Interviewer: The target is an EssD-like domain-containing protein of the type VII secretion system, from the Terrabacteria group. What chemical problem does its surface pose?

Designer: The site combines a loop rich in charged residues, histidine and proline with a strand and a largely polar helical surface. A binder must fit against these without burying charges unpartnered. All structures and binding changes here are a model's predictions, not observations.

Interviewer: The target sequence is: MTGKGLKEYVGNAFDAAGKLKPDVKYKAGEHQYDYETDHLGRIEKFSADDLKLTARDDRLPHDPKTPGKESGDHAGHLAGDRFGGSPELDNLVSQSSNINLSQYKKIENEWAKALNTKPPKHVSVDVKVNYDGDSLRPSGFKVTYEIDGKITVRNLTN

The starting design, a 75-residue minibinder, is: QDLSKFPEEVREVIKNLNYGKDEALYRAQSKAIYSLMDYYDEKAENAKSEAEEQRYYAILTALETALEELYIKKN

How do they meet?

Designer: Through the binder's second and third helices. The second mainly faces target Asp58 to His62, plus Lys105 and Asn109. The third runs from target Leu101 and Ser102, past His74, to the loop around Pro64. This design is the first running best.

Interviewer: What happens when the binder mutates lysine 31 to threonine and aspartate 41 to asparagine?

Designer: The variant scores below the start. Both residues give up salt bridges to the target, Lys31 with Asp58 and Asp41 with Lys105. Thr31 finds no steady partner, and neutral Asn41 only grazes target Leu101 and Lys105. Lost charge pairing is the likely cost.

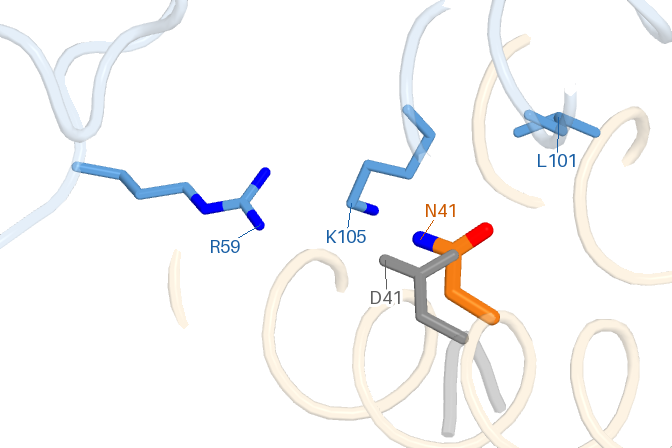
Binder aspartate 41 (gray) to asparagine (orange), with target Arg59, Leu101 and Lys105 (blue). Throughout, dashed lines are the polar contacts of just the one model drawn; the description keeps to bonds found in a majority of the models.

Interviewer: And serine 30 to glycine with tyrosine 71 to glutamine?

Designer: The calculation disfavors them. Gly30 loses serine's faint contact with target Pro61. Gln71 hydrogen-bonds to the target's His62 backbone and keeps contact with Pro64, but no longer covers Asp63. Losing a ring may hurt, as may putting flexible glycine in a helix.

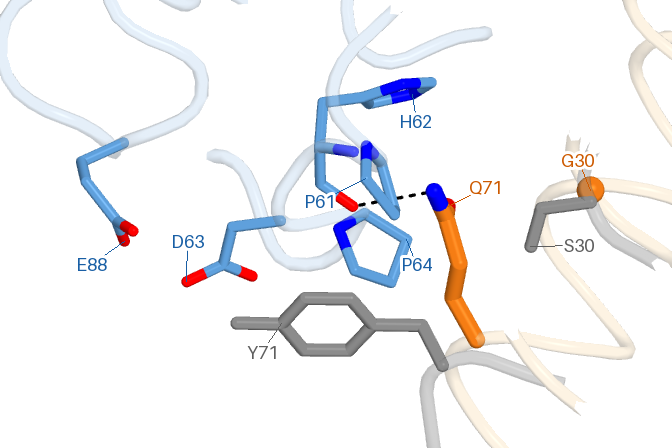
Tyrosine 71 to glutamine and serine 30 to glycine, with target Pro61 through Pro64.

Interviewer: What about tyrosine 34 to glutamate and glutamate 53 to tryptophan?

Designer: They score about level with the start, which stays the running best. Glu34 still lies against target Arg59 but lacks tyrosine's hydrogen bond to His62. Trp53 settles against target Ser102, while binder Tyr57 shifts from there to target Ser97 and Asn98. Gains and losses may cancel.

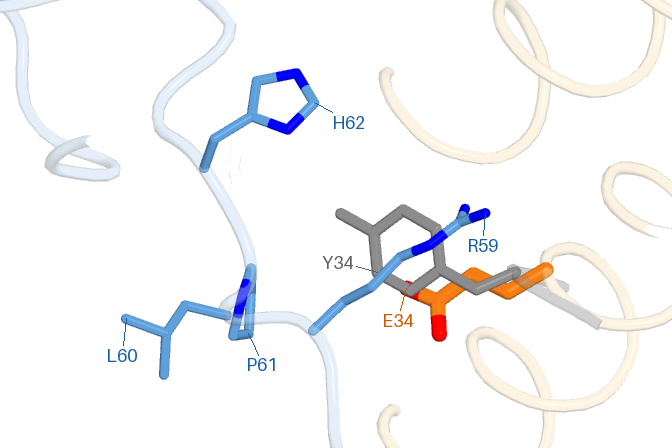
Tyrosine 34 to glutamate, with target Arg59 through His62.

Interviewer: Tyrosine 57 to arginine, together with leucine 60 to phenylalanine?

Designer: Binding is predicted to weaken greatly. Both original residues rest against target Leu101, and Tyr57 also hydrogen-bonds to Ser102. The variant cannot be placed reliably, so its contacts are unknown. A charge and a bulkier ring may fit poorly around that leucine.

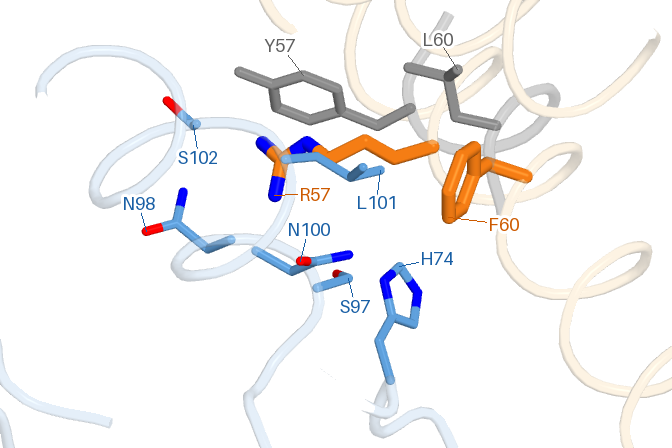
Tyrosine 57 to arginine and leucine 60 to phenylalanine, with target Leu101 and Ser102.

Interviewer: How do lysine 31 to isoleucine and glutamate 68 to arginine fare?

Designer: Far below the start, and the binding arrangement becomes uncertain. The mutations remove the partners of target Asp58 and Lys69. Arginine also puts a positive charge where glutamate paired with that lysine, so repulsion is plausible.

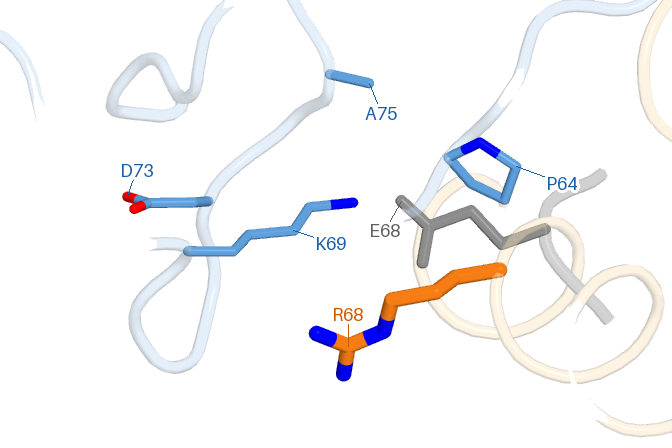
Glutamate 68 to arginine, with target Pro64, Lys69, Asp73 and Ala75.

Interviewer: What of aspartate 41 to glutamate and tyrosine 71 to tryptophan?

Designer: This variant scores above the start and becomes the running best. Glu41, one carbon longer, keeps the salt bridge to target Lys105 and also reaches Arg59. Trp71 lies across target Asp63, Pro64 and Lys65, where tyrosine covered His62 to Pro64. Extra reach and a broader ring could each contribute.

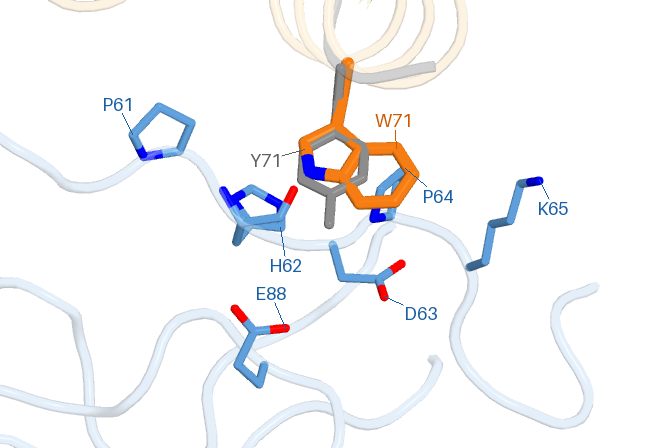
Tyrosine 71 to tryptophan, with target Pro61 through Lys65.

Interviewer: On that background, tyrosine 34 to glutamine and glutamate 45 to leucine?

Designer: They are predicted to weaken binding. Tyr34 here touches target Arg59 and Pro61, while glutamine keeps only Arg59. Leu45 trades a marginal contact with target Asn109 for Lys105 and Lys106. It may suit those lysines less than an acid does, or the missing ring may matter.

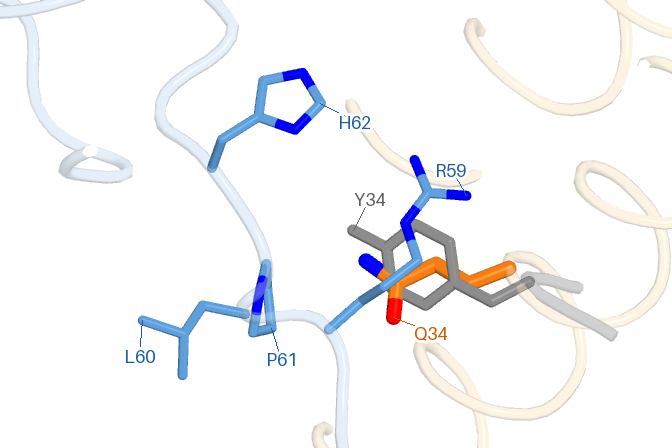
Tyrosine 34 to glutamine, with target Arg59 through His62.

Interviewer: And lysine 31 to asparagine with glutamate 68 to arginine?

Designer: The calculation strongly disfavors them and gives no dependable complex. Lys31 only brushes target Asp58 in the running best, whereas Glu68 still pairs with target Lys69. That points toward the charge reversal, although both variants carrying it also change position 31.

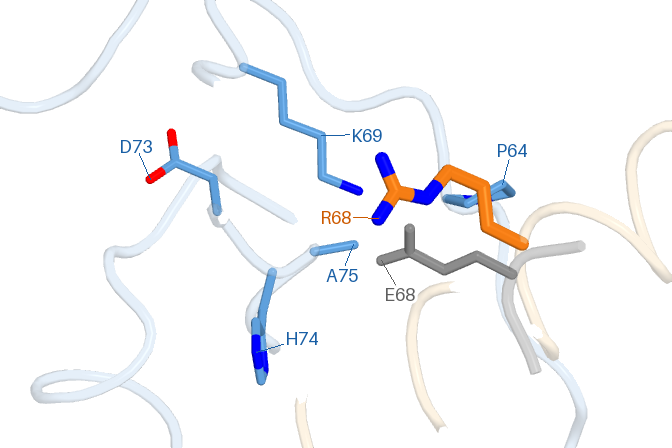
Glutamate 68 to arginine, with target Pro64, Lys69 and His74.

Interviewer: What does valine 13 to phenylalanine do alone?

Designer: It scores below the running best. Neither side chain, in the binder's first helix, steadily touches the target, and binder Tyr34 even regains its hydrogen bond to target His62. The contacts do not explain the result; the larger ring might disturb the binder's own packing.

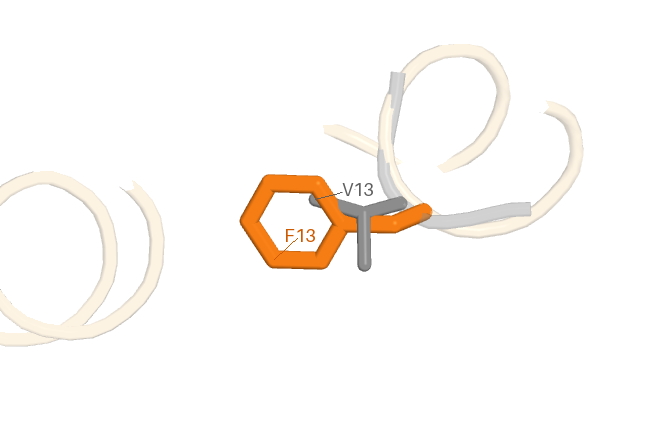
Valine 13 to phenylalanine, with no target residue close enough to draw.

Interviewer: Tyrosine 34 to isoleucine and tyrosine 57 to phenylalanine?

Designer: A large weakening of binding is predicted, with no trustworthy placement. Position 34 loses the ring that meets target Arg59 and Pro61, and position 57 loses the hydroxyl that bonds to target Ser102. Both variants replacing Tyr57 fare very badly, but neither isolates it.

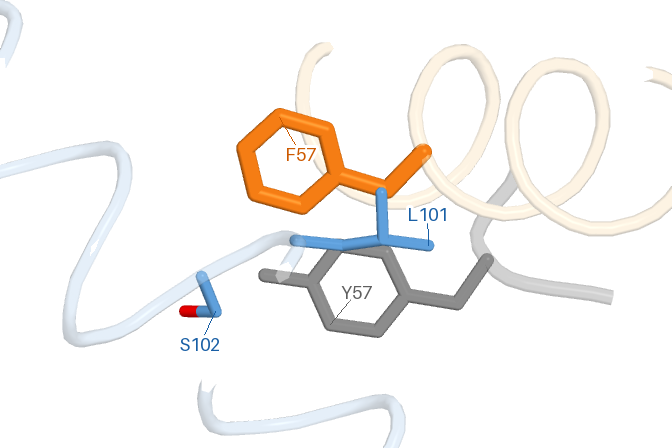
Tyrosine 57 to phenylalanine, with target Leu101 and Ser102.

Interviewer: How about glutamate 45 to asparagine and glutamate 53 to leucine?

Designer: That variant falls far below the running best. Asn45 skims target Asn109 much as glutamate does, but Leu53 loses a salt bridge to target Lys106. Removing two acids beside these lysines may be costly. The earlier variant with Trp53 holds level, but it comes from a design lacking that bridge.

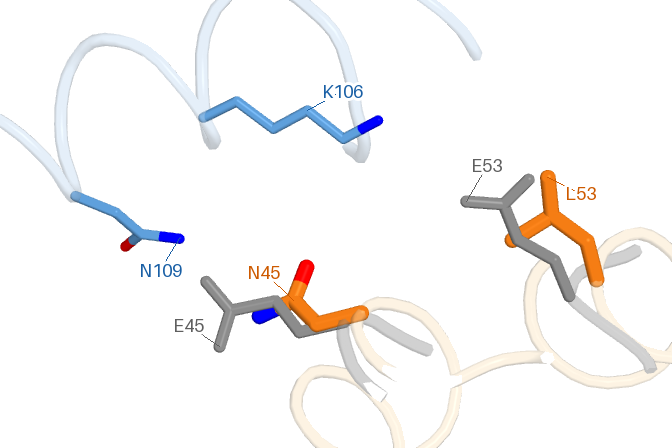
Glutamate 45 to asparagine and glutamate 53 to leucine, with target Lys106 and Asn109.

Interviewer: And lysine 15 to glutamate with serine 30 to valine?

Designer: The calculation favors them, and both enter the running best. Val30 lightly touches target Pro61, which serine here does not, and binder Trp71 gains contact with target His62. Position 15 has no steady target contact either way. A nonpolar group beside proline may help, but so might the added negative charge.

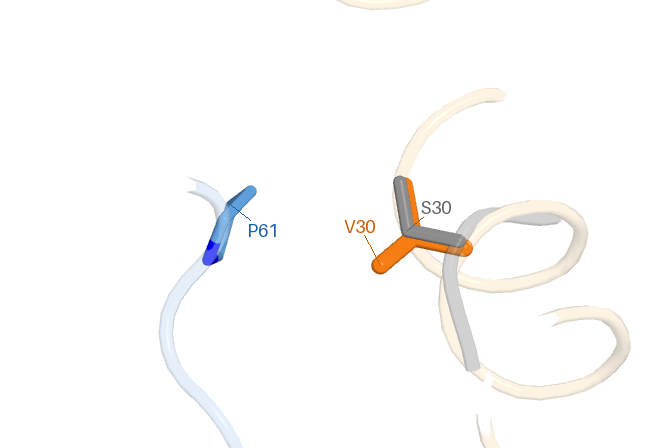
Serine 30 to valine, with target Pro61.

Interviewer: What about aspartate 38 to phenylalanine?

Designer: It is predicted to weaken binding. Asp38 forms a salt bridge with target Arg59, while the ring finds no lasting partner. A hydrogen bond from binder Glu45 to target Asn109 appears but evidently does not compensate. This single mutation suggests the arginine is better met by an acid.

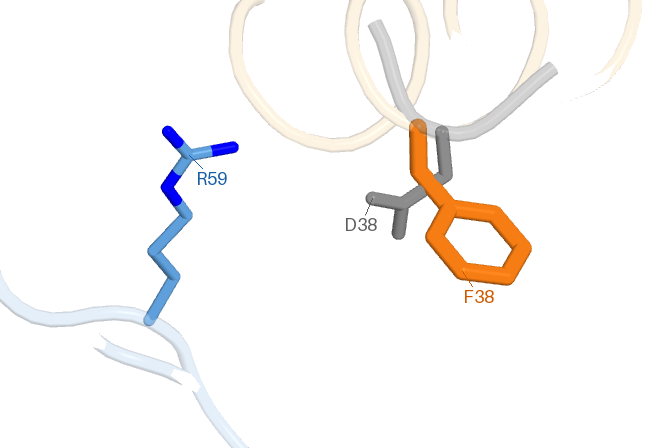
Aspartate 38 to phenylalanine, with target Arg59.

Interviewer: Glutamate 64 to methionine?

Designer: It scores above the running best and takes its place. Glutamate hydrogen-bonds to target His62 and touches His74; methionine nestles against both and Leu101. Binder Glu68 now bonds to target His62, and binder Thr65 to target His74, although binder Leu60 leaves target Leu101. A flexible nonpolar chain seems to fill this space while its neighbors satisfy the histidines.

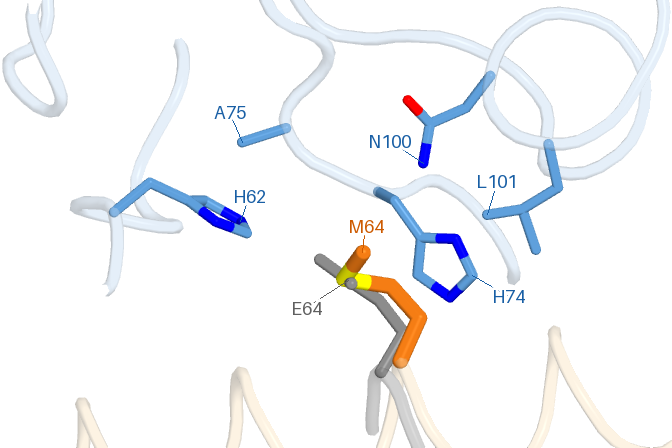
Glutamate 64 to methionine, with target His62, His74 and Leu101.

Interviewer: What do tyrosine 39 to glutamate and alanine 51 to glutamate do?

Designer: Predicted binding is essentially unchanged, so they are not kept. Neither position steadily contacts the target before or after. Simply adding negative charge does not appear to be enough.

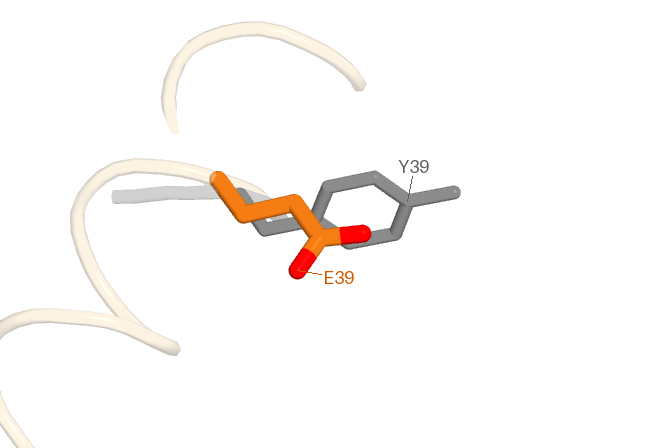
Tyrosine 39 to glutamate, with no target residue close enough to draw.

Interviewer: Serine 35 to alanine and threonine 65 to aspartate?

Designer: The calculation has no real preference, and the running best stands. Position 35 makes no steady target contact, and Asp65 preserves threonine's hydrogen bond to target His74. Either small polar side chain seems able to serve.

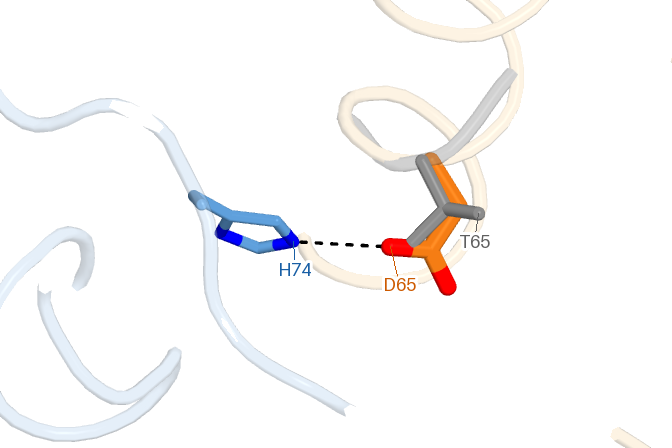
Threonine 65 to aspartate, with target His74.

Interviewer: And isoleucine 72 to leucine?

Designer: It scores about the same and is not carried forward. Both isomers rest against target Pro64, and leucine also reaches Lys65. This edge of the interface appears indifferent to where the chain branches.

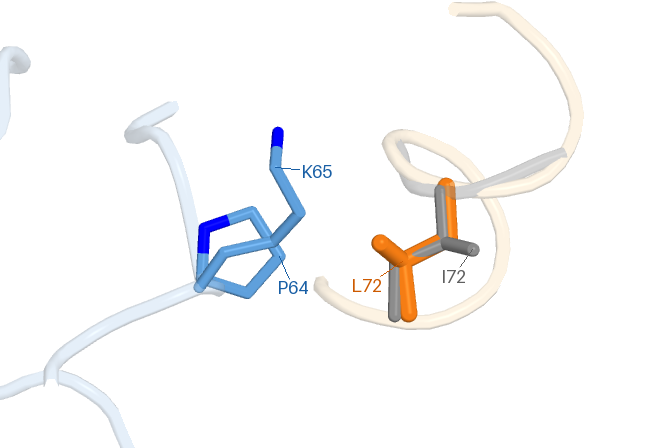
Isoleucine 72 to leucine, with target Pro64 and Lys65.

Interviewer: What happens with glutamate 68 to phenylalanine?

Designer: The calculation disfavors it heavily. Glu68 pairs with target Lys69, hydrogen-bonds to His62 and the Ala75 backbone, and touches Pro64 and His74. Phenylalanine retains only Pro64. Binder Met64, Thr65 and Trp71 lose contacts too, suggesting that the carboxylate organizes the surrounding interface.

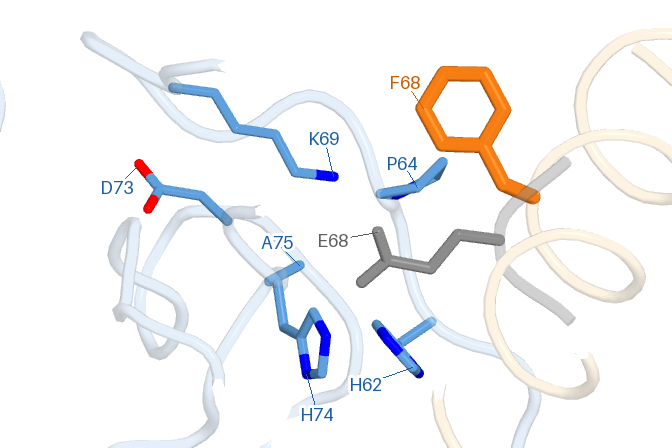
Glutamate 68 to phenylalanine, with target His62, Pro64, Lys69, His74 and Ala75.

Interviewer: And glutamate 45 to tryptophan with methionine 64 to asparagine?

Designer: They score below the running best. Trp45 leans against target Lys106, but Asn64 keeps only His74, losing His62 and Leu101. The hydrogen bonds from binder Thr65 and Glu68 to those histidines disappear, as does the bridge from binder Glu41 to target Arg59. Asparagine may be too short and polar, though tryptophan could share the blame.

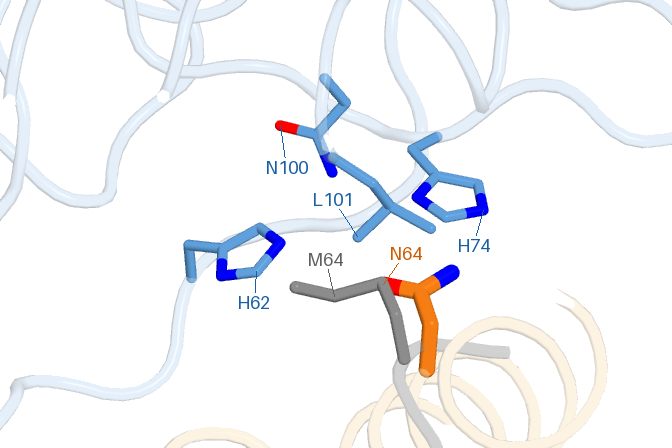
Methionine 64 to asparagine, with target His62, His74 and Leu101.

Interviewer: Which design is best overall?

Designer: The one carrying Glu15, Val30, Glu41, Met64 and Trp71. It scores far above the start, with a confidently predicted interface.

Its sequence is: QDLSKFPEEVREVIENLNYGKDEALYRAQVKAIYSLMDYYEEKAENAKSEAEEQRYYAILTALMTALEELWIKKN

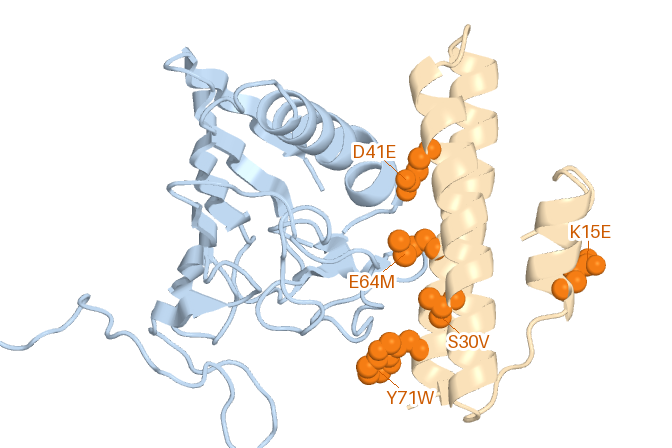
The final complex, with the target pale blue, the binder pale orange and side chains that differ from the start as orange spheres.

Interviewer: So what does this target want from a binder?

Designer: The predictions favor acids placed against its positive charges: binder Asp38 at Arg59, Glu41 between Arg59 and Lys105, Glu53 at Lys106, and especially Glu68 at Lys69, where it also bonds to the target's His62 and Ala75.

Between these, they favor methionine at binder position 64, among target His62, His74 and Leu101, with a small hydrogen-bonding residue at 65. Evidence from paired mutations also supports tryptophan at 71 across the target loop, valine at 30 beside target Pro61, tyrosine at 57 against target Ser102 and, less firmly, tyrosine at 34 against target Arg59.

They argue against replacing the acids at binder positions 38 and 68 with rings and against phenylalanine at 13. Less directly, they disfavor a positive charge at 68, a short polar residue at 64, and removing the acids that face the target's lysines.